Scientist: A glutamate on a helix of FliS, the flagellar secretion chaperone from Vibrio, faces a loop of this nanobody.

Target sequence: MNSKFSKYRRNQLSELQGQSKFQLVARLYTEMIRRLERCEYLYSNKLSFTSNDFFKGKSESLGKVIQISQYLIETSDSSADEEISMLFIKMYSYIYQNAKLANNSLDADALRRAKAMAIKLPEVWETIPQDKRF

Starting nanobody: QVQLQESGGGLVQPGGSLRLSCTASESNLILIRMGWYRQISGKERELVARIYGLSGTTDYSDSVKGRFTITRDNTKNTVYLQMNSLKRGDTAVYYCNALLYYEDEVYNIWGQGTQVTVSS

Folding the sequences together gives this model.
Amino acid sequence: MNSKFSKYRRNQLSELQGQSKFQLVARLYTEMIRRLERCEYLYSNKLSFTSNDFFKGKSESLGKVIQISQYLIETSDSSADEEISMLFIKMYSYIYQNAKLANNSLDADALRRAKAMAIKLPEVWETIPQDKRF
Amino acid sequence: QVQLQESGGGLVQPGGSLRLSCTASESNLILIRMGWYRQISGKERELVARIYGLSGTTDYSDSVKGRFTITRDNTKNTVYLQMNSLKRGDTAVYYCNALLYYEDEVYNIWGQGTQVTVSS
Repeated sequence: MNSKFSKYRRNQLSELQGQSKFQLVARLYTEMIRRLERCEYLYSNKLSFTSNDFFKGKSESLGKVIQISQYLIETSDSSADEEISMLFIKMYSYIYQNAKLANNSLDADALRRAKAMAIKLPEVWETIPQDKRF
Repeated sequence: QVQLQESGGGLVQPGGSLRLSCTASESNLILIRMGWYRQISGKERELVARIYGLSGTTDYSDSVKGRFTITRDNTKNTVYLQMNSLKRGDTAVYYCNALLYYEDEVYNIWGQGTQVTVSS
């Protein structure tokens, strides 16, 4: 009884810790994607906004993407698997760089590149074996 | 190819000061973190101090807190380690380390090391 029950409790705690970290990262990915889609909508519908509303919306959306990618870059841990850690840091840095470029200009290609990479993040994350997730 | 250029080591008396510098050789990079590790003879390499390039957040080992200060030049890919109140136990080879993003790749790069000797 106690042995099986103890194993069950240990597994739940491990999943909660992993789910907590995983839930935070997944929420940050979702928020980056949402903001990039919002910015894409602004670019595609520029004439439907006043210049002021367009610029404010662009800066707010891309500013959030820059903030999130900066956080992800600097908090990615090279603990259990440096190769996996460096892969994600590379993906985040790509988003960061292109979001900054899009924010400093009306570069629709940079926006498209940032969005394309951000969409890959959940897919790539799910391919990582559970015991190598950081 | 990105390289690190180190300078500033040498021989100093206890209580003295030295300043180390480390510069990444390329422009148009994201400096993710940069700092120093040291290797005291007979021991494993250990963190001394590092600075995160985007946030400016710093991290120090307990053995150097209050005596060493790491800073970044705002206009360059250069960081400095100001080492004050040096002790004989600070004698080591100091290695610059940088994690950076350049031309769509991430690099973890080490300098060649700089000897710091604290001796009366």

Numbering runs sequentially along each chain. How do they meet?

Colleague: That glutamate, the target's Glu74, hydrogen-bonds to the binder's CDR2. CDR1 touches the target's Ile73 and Tyr96, while CDR3 reaches from Glu82 to Ser93. All structures and outcomes here are model predictions, untested by experiment.

Scientist: Each trial mutates the incumbent, the best binder so far. Should we avoid phenylalanine in place of Tyr52, glycine in place of Ser55 and leucine in place of Tyr101?

Colleague: Yes, predicted binding drops sharply. In CDR2, Tyr52 rests against the target's Glu74 and Ser55 hydrogen-bonds to it, while CDR3's Tyr101 lies on the target's Lys90 and Ser93. The variant has no reliable placement. Losing serine's hydroxyl may matter, but the mutations can't be judged separately.

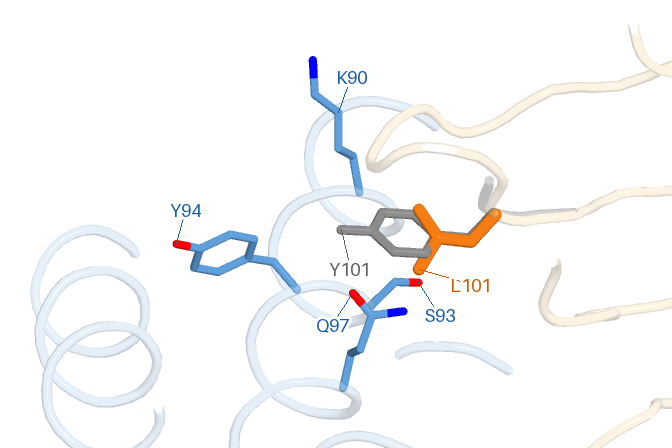
Leucine in place of Tyr101, overlaid on the earlier pose near Lys90, Ser93, Tyr94 and Gln97, with the old side chain gray, the new orange and target residues blue. Throughout, dashed lines are the polar contacts of just the one model drawn; the text goes by what most predictions agree on, which may be fewer bonds.

Scientist: Phenylalanine in place of Ser55, lysine in place of Gly56 and alanine in place of Glu105: good idea or bad?

Colleague: Bad; modelled binding drops. The nanobody docks differently, with Phe55 leaving the target's Glu74 for Ile84, Ile128 and Pro129. CDR3's Ala105 cannot keep the salt bridge to the target's Lys90 and only grazes Met117. Position 56 makes no lasting contact either way. Losing those polar anchors may explain the move.

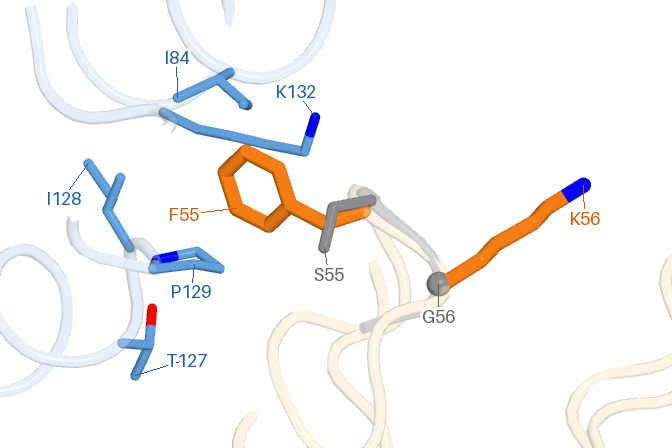
Phenylalanine in place of Ser55 and lysine in place of Gly56, with the old binder overlaid on the new pose, near the target's Ile84, Ile128 and Pro129.

Scientist: Assume tryptophan in place of Ser55, lysine in place of Tyr101 and glycine in place of Asp104. Is binding predicted to drop?

Colleague: Yes, steeply, and no dependable pose remains. CDR3's Asp104 only skims the target's Lys90, Tyr94 and Gln97. Tryptophan might crowd the target's Glu74, and the new lysine might repel Lys90, but neither effect is isolated.

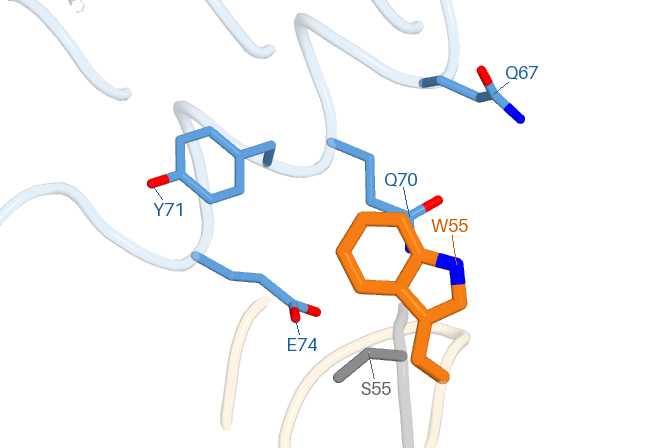
Tryptophan in place of Ser55, overlaid on the earlier pose near the target's Gln70, Tyr71 and Glu74.

Scientist: Should lysine in place of Leu54 be avoided?

Colleague: Yes, expected binding falls a long way. This CDR2 leucine nestles against the target's Gln70, Ile73 and Tyr96, and its backbone hydrogen-bonds to Glu74. With lysine, the pose becomes uncertain, probably because covering that largely nonpolar patch with a charge is costly.

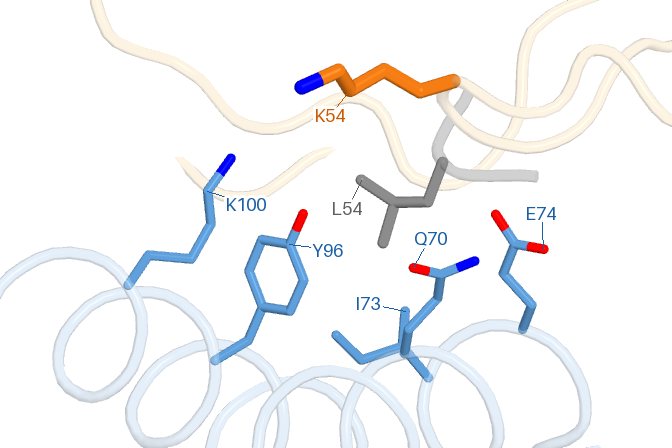
Lysine in place of Leu54, overlaid on the earlier pose near the target's Ile73, Tyr96 and Lys100.

Scientist: Asparagine in place of Leu54: good or bad for binding?

Colleague: Bad; the prediction is far weaker, with no trustworthy docking. Asparagine is near leucine's size and uncharged, which suggests that polarity itself suits the target's Ile73 and Tyr96 poorly.

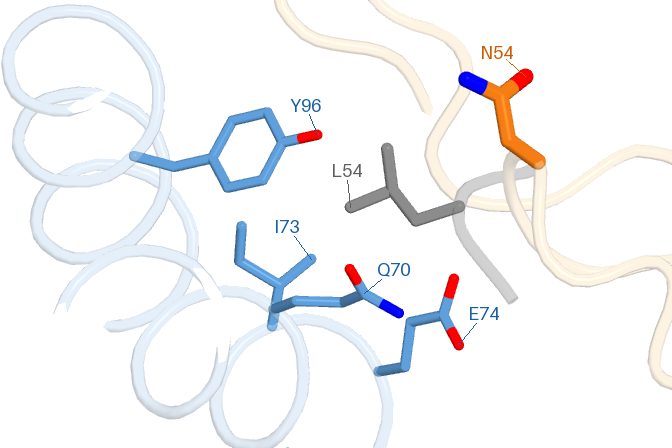
Asparagine in place of Leu54, overlaid on the earlier pose near the target's Gln70, Ile73 and Tyr96.

Scientist: Suppose we put proline in place of Leu54. Is binding expected to fall?

Colleague: Yes, heavily, and the model can't settle on a pose. Proline is nonpolar but short, constrains the loop and lacks a backbone NH. It could sacrifice both the packing and the bond to the target's Glu74.

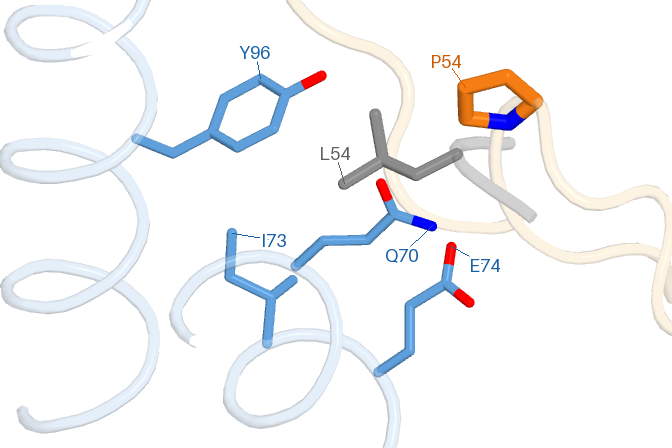
Proline in place of Leu54, overlaid on the earlier pose near the target's Ile73, Glu74 and Tyr96.

Scientist: Should we steer clear of methionine in place of Asn108?

Colleague: No, it boosts predicted binding and becomes the incumbent. This CDR3 position gives up a hydrogen bond to the target's Glu82 for light contact with Glu82 and Met86, which hardly explains the gain. Elsewhere, the binder's Tyr52 gains a hydrogen bond to the target's Asp77, so the benefit may be indirect.

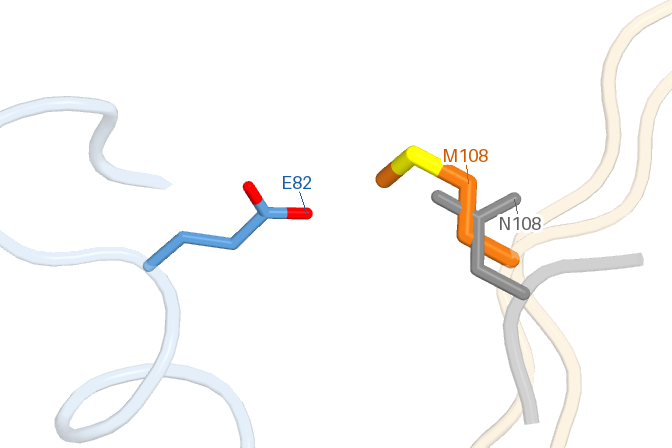
Methionine in place of Asn108, beside the target's Glu82.

Scientist: Phenylalanine in place of Ile32, leucine in place of Tyr101 and tyrosine in place of Met108: good move or bad?

Colleague: Bad; computed binding plunges. In the incumbent, CDR1's Ile32 meets the target's Ile73, and Tyr101 covers Lys90, Ser93 and Tyr94. The variant can't be placed with confidence. New rings could crowd the interface, or leucine could cover too little; this trial can't say which.

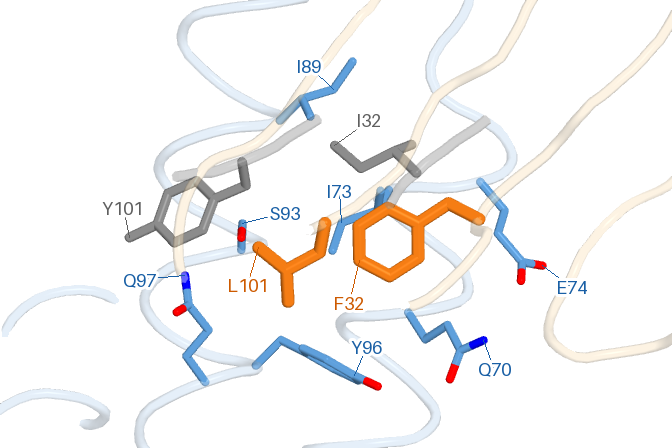
Phenylalanine in place of Ile32 and leucine in place of Tyr101, near the target's Ile73, Ser93 and Tyr96.

Scientist: Assume leucine in place of Ile30, arginine in place of Tyr52 and phenylalanine in place of Leu54. Is binding predicted to drop?

Colleague: No, it's predicted to rise, and all three carry forward. CDR1's Leu30 keeps the contact with the target's Tyr96. Arg52 still lies against the target's Glu74, now hydrogen-bonds to its backbone, and replaces tyrosine's hydrogen bond to Asp77 with a salt bridge. Phe54 retains leucine's contacts and adds packing against Glu74. A positive charge beside acids and a broader nonpolar face both make sense, though the credit belongs to the set.

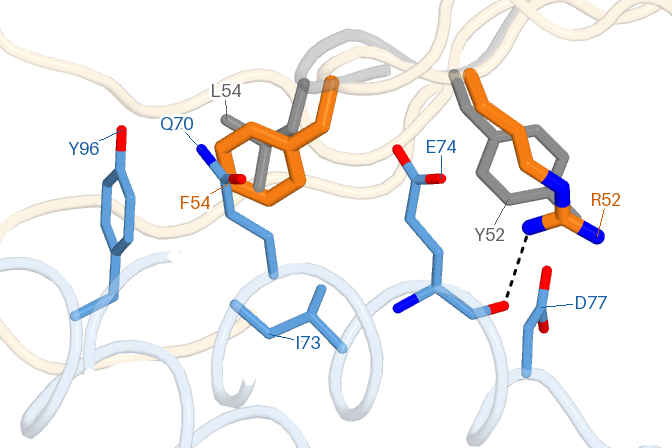
Phenylalanine in place of Leu54 and arginine in place of Tyr52, near the target's Ile73, Glu74, Asp77 and Tyr96.

Scientist: Should glycine in place of Leu99 be avoided?

Colleague: Yes, modelled binding drops greatly. CDR3's Leu99 only brushes the target's Ile89, glycine makes no stable contact, and the binder's Met108 actually settles onto the target's Met86. The contacts don't explain so large a loss; perhaps leucine supports the loop's shape.

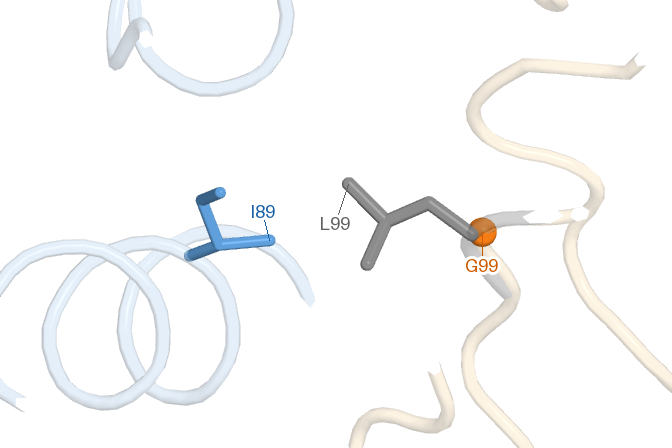
Glycine in place of Leu99, near the target's Ile89.

Scientist: Valine in place of Ser55: good idea or bad?

Colleague: Bad; predicted binding is much poorer, with no convincing pose. Serine bonds to the target's Glu74 through both backbone and side chain, whereas valine is branched and has no hydroxyl. This lone mutation suggests that a small hydrogen-bond donor belongs here, consistent with the glycine, phenylalanine and tryptophan variants.

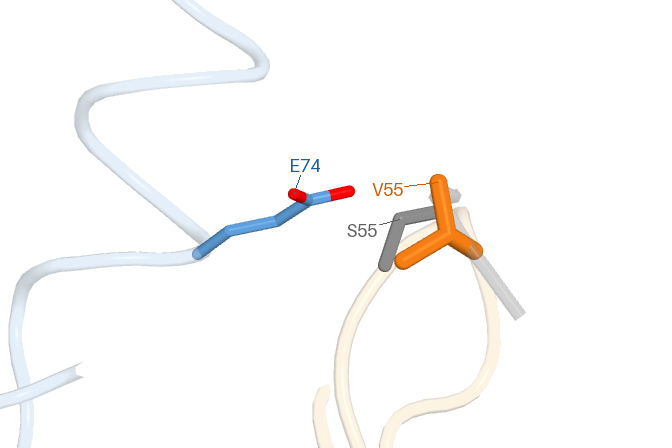
Valine in place of Ser55, beside the target's Glu74.

Scientist: Say we put histidine in place of Met108. Is binding expected to drop?

Colleague: No, it's expected to rise, giving a new incumbent. Where methionine makes only glancing contact, histidine hydrogen-bonds to the target's Glu82 and packs against Met86. Its compact polar ring apparently serves both the acid and the nonpolar neighbour.

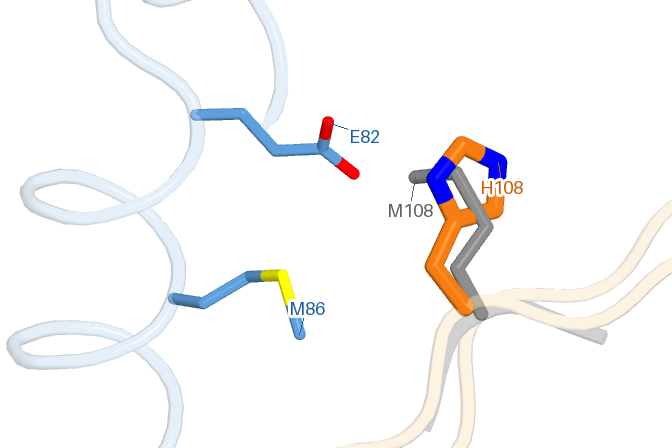
Histidine in place of Met108, beside the target's Glu82 and Met86.

Scientist: Should we avoid phenylalanine in place of Ile32, tyrosine in place of Phe54 and asparagine in place of Leu99?

Colleague: Yes, computed binding falls sharply, and the pose is unresolved. The incumbent's Ile32 and Phe54 both press on the target's Ile73, where extra bulk or a hydroxyl might not fit. Leu99 lightly touches the target's Asp77, Met86 and Ile89, and asparagine might unsettle its loop. Any of them could be responsible.

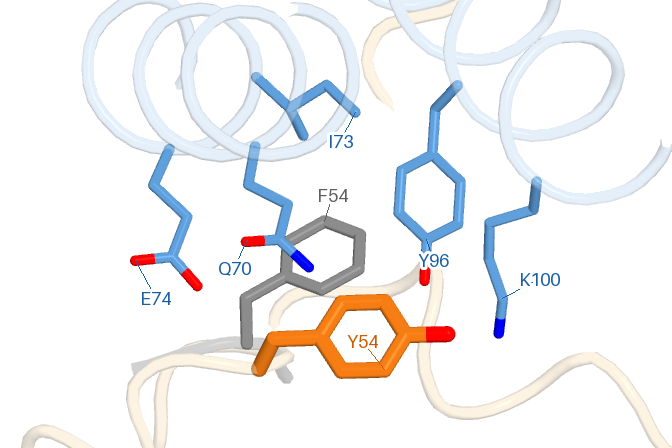
Tyrosine in place of Phe54, overlaid on the earlier pose near the target's Ile73, Tyr96 and Lys100.

Scientist: Tryptophan in place of Val106: good or bad for binding?

Colleague: Bad; predicted affinity falls a great deal. This CDR3 valine tucks against the target's Met86, Ile89 and Lys90. Tryptophan yields no reliable complex, probably because it is too large for that space.

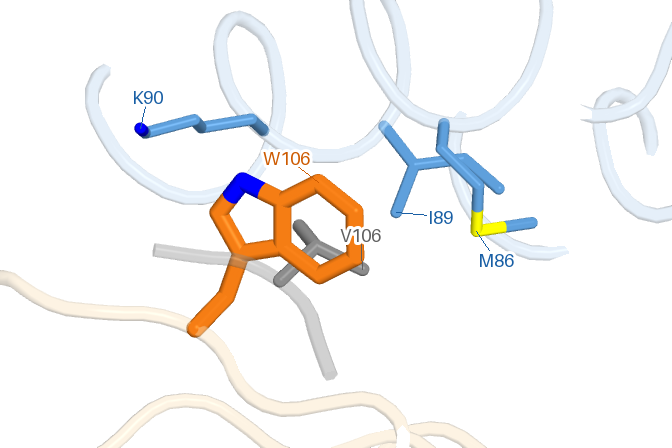
Tryptophan in place of Val106, near the target's Met86, Ile89 and Lys90.

Scientist: Assume glutamine in place of Phe54. Is binding predicted to weaken?

Colleague: Yes, greatly. Glutamine still touches the target's Gln70 and Tyr96, even hydrogen-bonding to Tyr96, but loses Ile73 and Glu74, backbone bond included. The binder's His108 also loses its packing on the target's Met86. The new bond seems a poor exchange for nonpolar coverage.

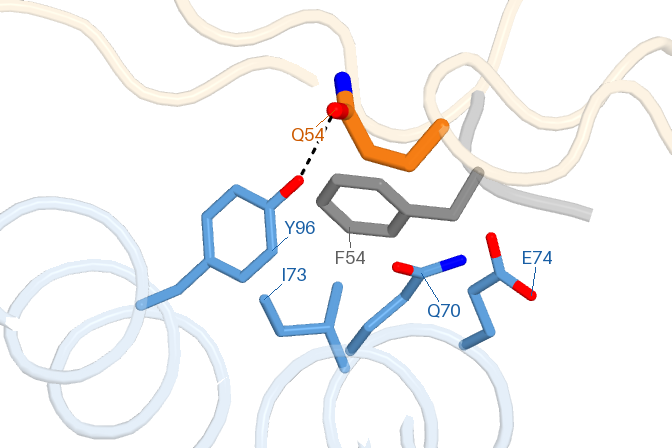
Glutamine in place of Phe54, near the target's Gln70, Ile73, Glu74 and Tyr96.

Scientist: Should lysine in place of Phe54 be avoided?

Colleague: Yes, expected binding is far weaker. Of phenylalanine's partners on the target, only Gln70 remains. Again, the patch appears to disfavor a charged side chain.

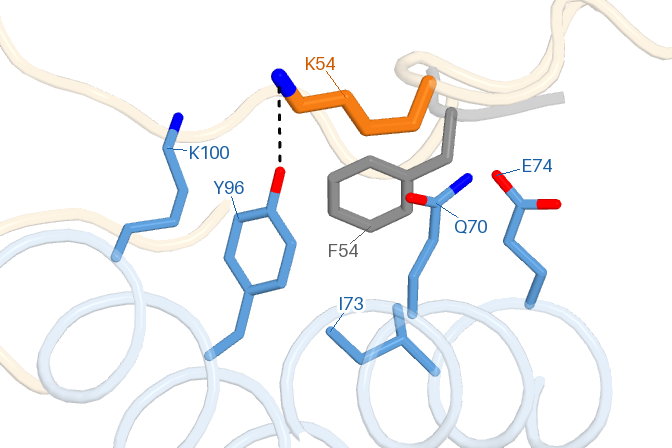
Lysine in place of Phe54, near the target's Gln70, Ile73, Tyr96 and Lys100.

Scientist: Which design comes out best overall?

Colleague: The one carrying Leu30, Arg52, Phe54 and His108. It is predicted to bind far better than the start, with a confidently modelled interface.

Final nanobody: QVQLQESGGGLVQPGGSLRLSCTASESNLLLIRMGWYRQISGKERELVARIRGFSGTTDYSDSVKGRFTITRDNTKNTVYLQMNSLKRGDTAVYYCNALLYYEDEVYHIWGQGTQVTVSS

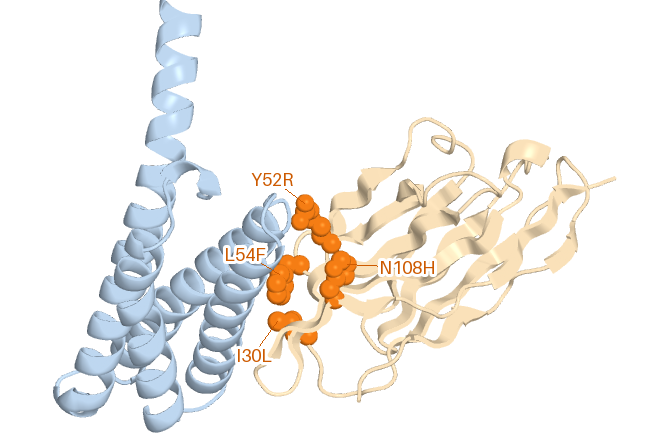
The whole final complex, with the target pale blue, the binder pale orange and side chains that differ from the start as orange spheres.

Scientist: So what does this target want from a binder?

Colleague: The predictions favor a sizeable nonpolar side chain at binder position 54, covering the target's Ile73 and Tyr96, with Leu30 and Ile32 alongside. They favor serine at 55, bonding to the target's Glu74, and histidine at 108, spanning Glu82 and Met86. In the best design, the binder's Arg33 and Arg52 pair with the target's Asp77, and its Glu105 with Lys90. The binder's Tyr101 and Asp104 add packing around the target's Ser93 and Tyr94, though none of those five is tested alone.

The predictions also favor keeping the binder's compact Val106, and its Leu99 despite the slight contact. They argue against lysine, polar amides or proline at 54, losing the hydroxyl at 55, glycine at 99 and tryptophan's bulk at 106.